Designing a minibinder against a HepT-like domain-containing protein

A phenylalanine on a helix, beside a proline-rich loop, marks the site on this target, a HepT-like domain-containing protein from Chloroflexota. Every structure and every effect on binding described here is computed, not measured.

Target sequence: MTPIQIERLAAEIENELEHLERIKTQIEEAGSRFGATAPDGFEIQGVALVLHDFYNAAENIFKRIALELGEGLPQGGEWHAVLLRNMTLRIPTLRPPVIRGETASSLDEFRRFRHRVRHAYGFTLRWSTLRGLLTEFDEAYHALVADVRQFVTFLKTMAKAD

Starting binder, 87 residues: SSEVARRLAEVRRELKAAYERFEKHSSSKAGQAAIRRDIANLKRKLDAAKSAVRSPAELERYKDERRDLMYQIIVLQFLLMQAEQAS

The binder lays its third helix across that residue, the target's Phe154, and the loop running from Arg90 to Pro97. All edits are made in the binder, and the running best changes only where stated.

1. The binder's Leu79, on helix 3, rests against the target's Arg90 and Pro96. What does Leu79Met do? Predicted binding is weaker. Methionine touches the same residues, so the contacts do not explain the loss.

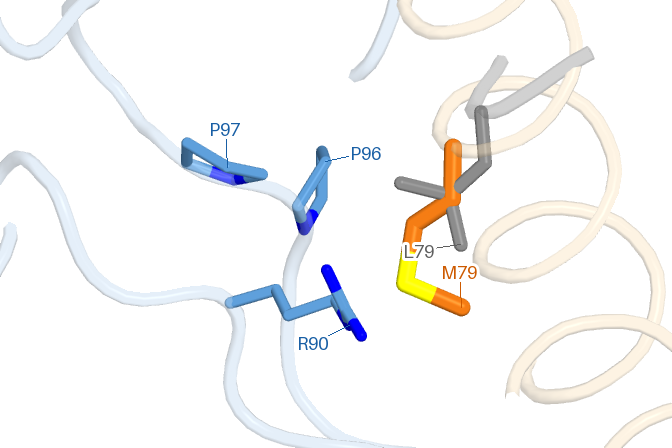
Leu79Met, with the old side chain gray, the new one orange and the target's Arg90, Pro96 and Pro97 blue. The close-ups each come from a single predicted structure, whose polar contacts are dashed; a bond that most other predictions lack is treated as absent in the text.

2. Tyr71, on binder helix 3, lies against the target's Met158 and Ala161. How does Tyr71Leu fare? The modelled interface deteriorates sharply, and the mutant cannot be placed reliably. Leucine may be too short to reach the target from here.

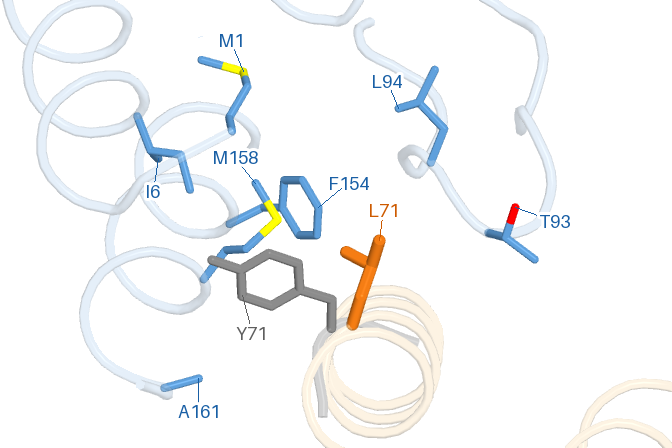
Tyr71Leu near the target's Leu94, Met158 and Ala161.

3. Phe78, on binder helix 3, sits among the target's Pro96, Thr153 and Phe154. What follows from Phe78Tyr? Predicted binding is far weaker, with no dependable pose. The added hydroxyl may be costly to bury in this largely nonpolar spot.

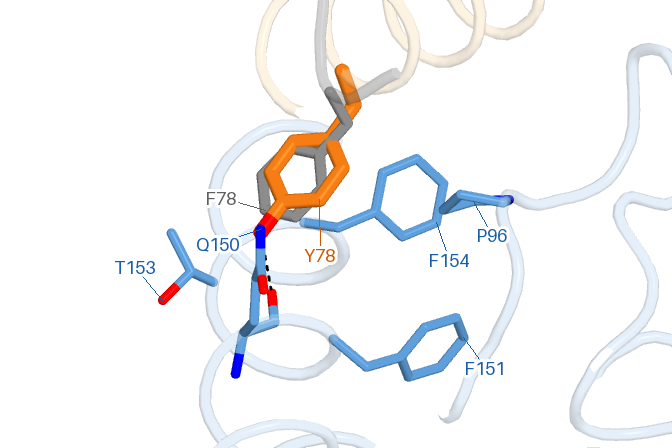
Phe78Tyr beside the target's Pro96, Thr153 and Phe154.

4. What if Tyr71Arg replaces the ring that meets the target's Met158 and Ala161? The modelled interface improves, and this mutant becomes the running best. Arg71 touches the target's Thr93, Leu94 and Met158 and hydrogen-bonds to the Thr93 backbone. The binder's Tyr19 and Val75 also gain contact with the target's Pro92 and Pro96, respectively. A long side chain with a hydrogen-bonding tip probably suits the span between helix and loop.

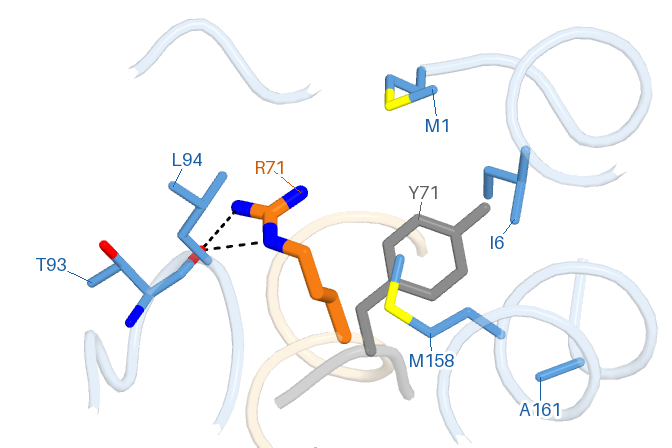
Tyr71Arg with the target's Thr93, Leu94 and Met158.

5. Tyr19, on binder helix 1, now leans on the target's Pro92. What comes of Tyr19Gln? Predicted binding is stronger, and the edit is kept. Gln19 only grazes Pro92, while the binder's Met70 gains contact with the target's Ala161. Removing the bulky ring may let the binder settle differently.

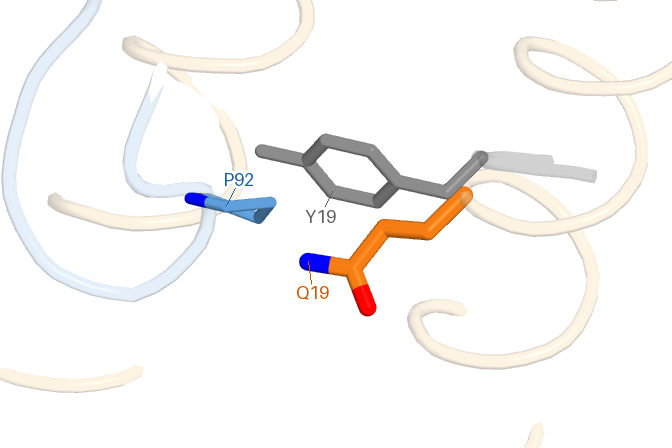
Tyr19Gln beside the target's Pro92.

6. Ser26, in a binder loop, has no lasting target contact, while Leu79 meets the target's Arg90 and Pro96. What do Ser26Ala and Leu79Met do together? Predicted binding is about the same, and neither is kept. Ala26 forms no steady contact and Met79 retains leucine's partners, though the binder's Met70 leaves the target's Ala161.

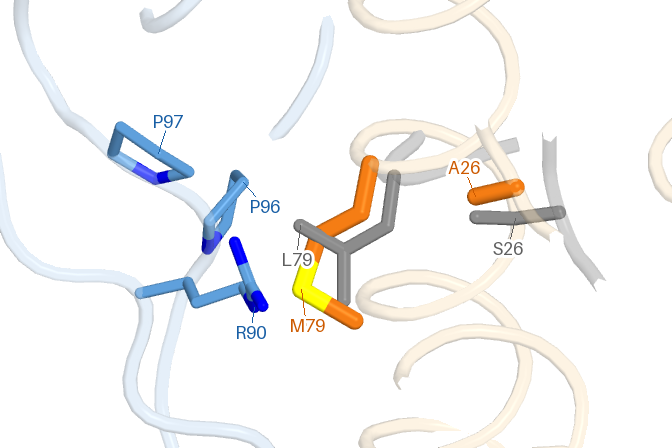
Leu79Met and Ser26Ala, with the target's Arg90, Pro96 and Pro97.

7. In the running best, Arg71 touches the target's Leu94 and Met158. How does Arg71Lys compare? It is predicted to diminish binding. Lysine keeps Met158 and hydrogen-bonds to the target's Thr93 backbone but loses Leu94, and the binder's Met70 contact lapses. Charge alone seems insufficient, and arginine's longer reach and flat tip may matter.

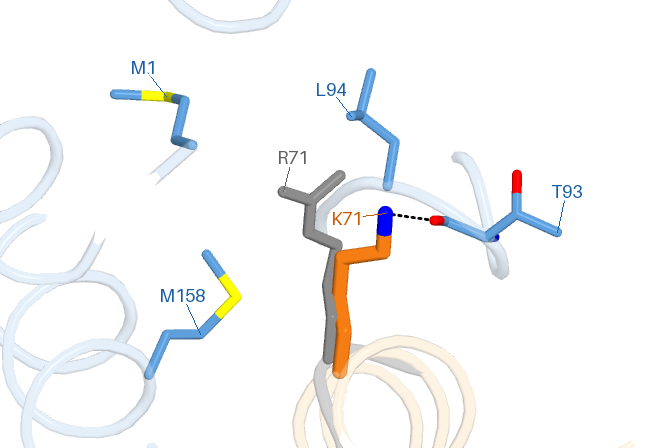
Arg71Lys near the target's Thr93, Leu94 and Met158.

8. With the binder's Leu79 still against the target's Arg90 and Pro96, what does Leu79Met alone do now? The modelled interface is essentially as good as before, and the running best stands. Met79 has the same partners, and the binder's Met70 contact is lost. Since this edit hurt the starting design, its effect apparently depends on the surrounding sequence.

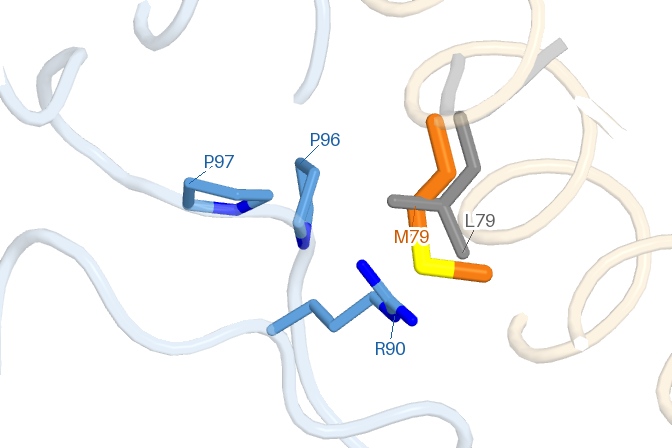
Leu79Met against the target's Arg90, Pro96 and Pro97.

9. Val75, on binder helix 3, nestles among the target's Pro92, Arg95, Pro96 and Phe154, and Leu79 adjoins its Arg90 and Pro96. What happens with Val75Phe plus Leu79Gln? Predicted binding is much weaker, and no trustworthy pose emerges. The ring may crowd a tight space, or glutamine may weaken nonpolar packing, but this mutant cannot separate the two.

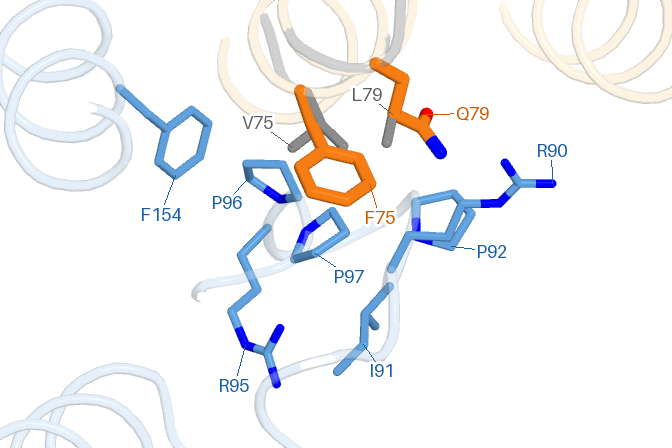
Val75Phe and Leu79Gln laid onto the earlier design's pose, with the target's Arg90, Pro96 and Phe154.

10. Gln72, on binder helix 3, touches the target's Thr93, and Leu79 its Arg90 and Pro96. What about Gln72Lys with Leu79Met? The pair is predicted to boost binding, and both edits join the running best. Each position keeps its partners. The binder's Arg71 trades the target's Leu94 for a salt bridge to Asp162 and a hydrogen bond to the Met1 backbone. The binder's Arg67 also reaches Asp162, while its Met70 contact disappears. Because Leu79Met alone was neutral on this background, Lys72 probably contributes, by itself or together with methionine.

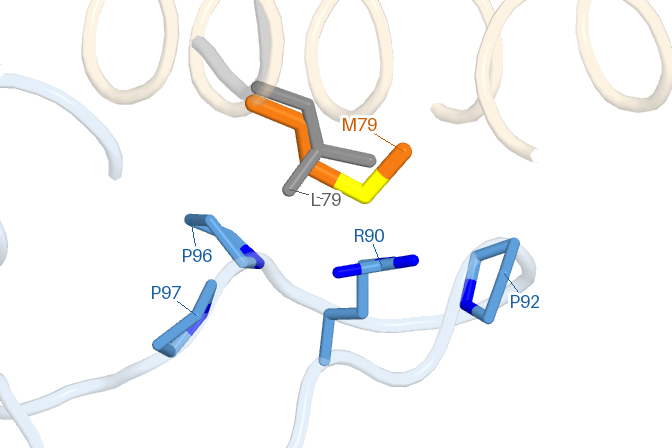
Leu79Met with the target's Arg90, Pro92 and Pro96.

11. Arg13, on binder helix 1, lacks a stable target contact, and Met79 rests on the target's Arg90 and Pro96. How do Arg13Ala and Met79Gln fare? The modelled interface deteriorates greatly. Yet Gln79 keeps both partners and hydrogen-bonds to the target's Arg90 and Arg95 backbone, while the binder's Val75 shifts from the target's Pro92 to Leu94. Burying an amide may cost more than those bonds repay, though Arg13Ala could also be responsible.

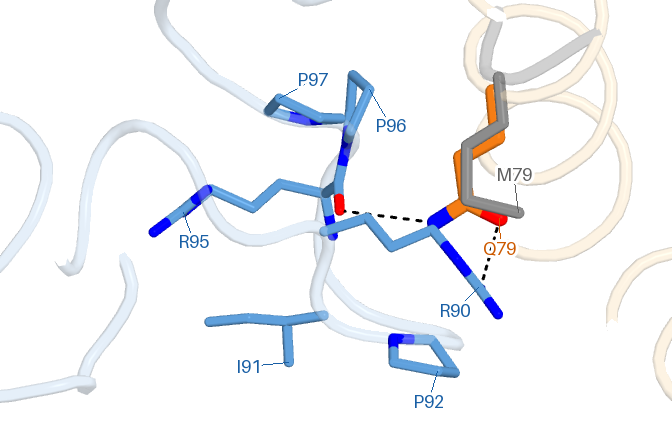
Met79Gln beside the target's Arg90, Arg95 and Pro96.

12. The binder's Phe78 now contacts the target's Pro96, Thr153, Phe154 and Thr157. What does Phe78Met change? Predicted binding is far weaker, and the mutant's placement is uncertain. A flexible nonpolar chain apparently cannot stand in for the broad, rigid ring.

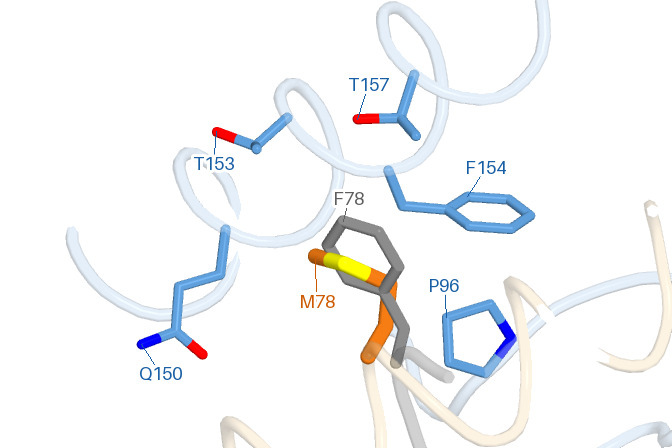
Phe78Met among the target's Pro96, Phe154 and Thr157.

13. Gln82, on binder helix 3, touches the target's Pro97 and hydrogen-bonds to its backbone. What results from Gln82Leu? Predicted binding hardly changes, and glutamine stays. Leucine still touches Pro97, so the hydrogen bond is perhaps worth little, or nonpolar contact offsets its loss.

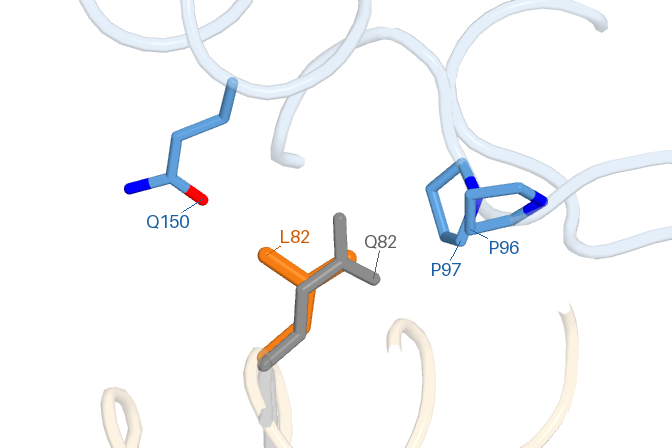
Gln82Leu near the target's Pro96, Pro97 and Gln150.

14. The binder's Phe78 covers the target's Pro96, Thr153, Phe154 and Thr157, and Met79 meets its Arg90 and Pro96. What do Phe78Ala and Met79Glu bring? The modelled interface deteriorates. Ala78 loses both threonines, while Glu79 adds a salt bridge to Arg90. The binder's Arg66, Arg67 and Met81 also lose contacts. The bridge may partly compensate for the missing ring, but neither edit is tested alone.

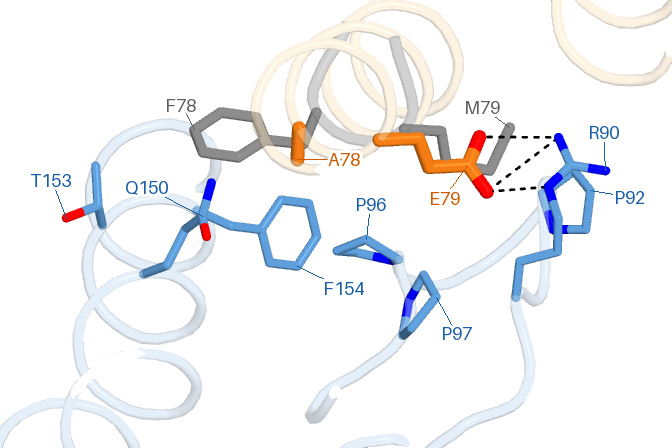
Phe78Ala and Met79Glu with the target's Arg90, Pro96 and Phe154.

15. What if Phe78Asn replaces the ring lying on the target's Pro96, Thr153, Phe154 and Thr157? The edit is predicted to diminish binding severely, leaving no reliable pose. Asparagine is probably too small and polar for this surface.

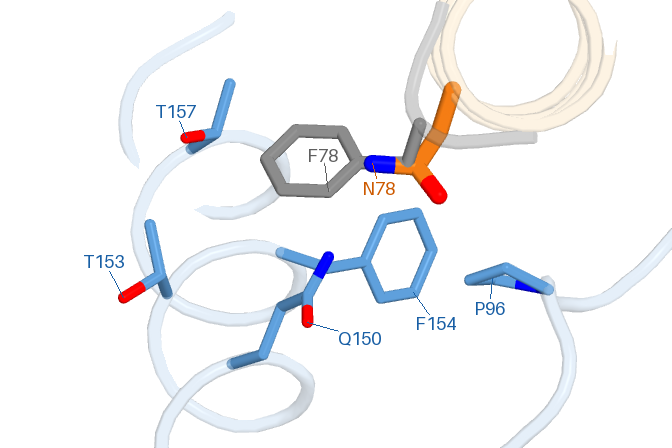
Phe78Asn beside the target's Pro96, Thr153 and Phe154.

16. The binder's Arg71 engages the target's Met1, Met158 and Asp162, and Ile74, a helical turn away, touches its Phe154, Thr157 and Met158. How do Arg71Lys and Ile74Leu compare? Predicted binding is much weaker, with no convincing placement. Lysine was already unfavorable alone, and leucine's different branching may add to the damage.

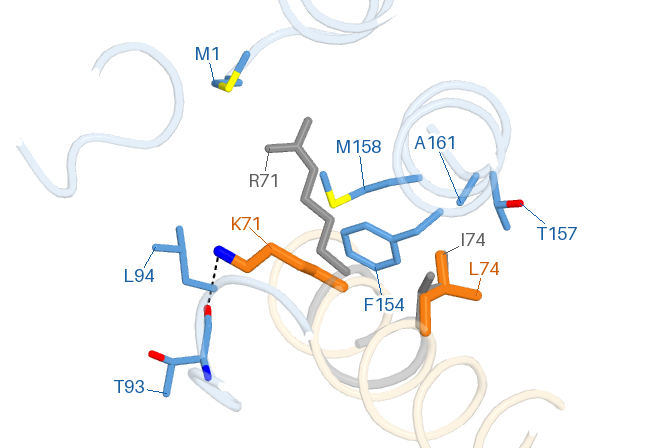
Arg71Lys and Ile74Leu near the target's Met1, Phe154 and Met158.

17. With the binder's Phe78 against the target's Pro96, Thr153, Phe154 and Thr157, what does Phe78Tyr do on this background? The modelled interface deteriorates, though less steeply than with this edit before. Tyrosine keeps those partners and hydrogen-bonds to Thr157, which may not repay the cost of stripping water from its hydroxyl.

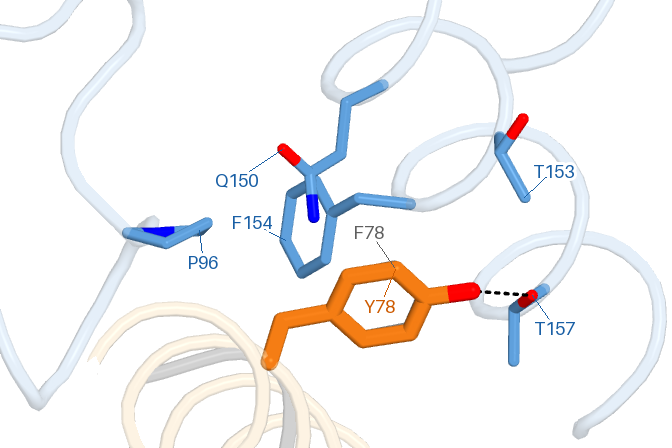
Phe78Tyr with the target's Pro96, Phe154 and Thr157.

The best design overall is mutant 10, which carries Tyr19Gln, Tyr71Arg, Gln72Lys and Leu79Met. Its interface is modelled with confidence, and its predicted binding is far stronger than that of the starting design.

Final sequence: SSEVARRLAEVRRELKAAQERFEKHSSSKAGQAAIRRDIANLKRKLDAAKSAVRSPAELERYKDERRDLMRKIIVLQFMLMQAEQAS

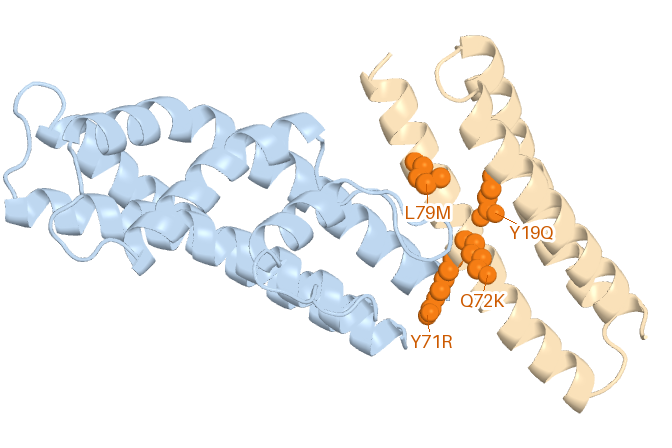
The final complex, with the target pale blue, the binder pale orange and side chains that differ from the start as orange spheres.

The predictions favor a nonpolar core on binder helix 3, with Ile74, Val75 and Phe78 covering the target's Phe154 and its neighbors. Position 78 has the clearest preference, as phenylalanine outperforms tyrosine, methionine and asparagine. Isoleucine at 74 and valine at 75 are the safer choices, although both were changed only in paired edits. Position 79 accepts leucine or methionine against the target's Arg90 and Pro96.

Around that core, the predictions favor arginine at binder position 71, reaching the target's Met1 and Asp162, lysine at 72 alongside Met79, and glutamine over tyrosine at 19. Position 82 tolerates glutamine or leucine. The binder's Glu23 and Gln85 make polar contacts with the target's Arg90 and Gln150, respectively, but remain untested. The predictions argue against leucine or lysine at 71 and, less certainly, against bulk at 75 or polar side chains at 79. An added hydrogen bond or salt bridge in the core does not by itself mean stronger predicted binding.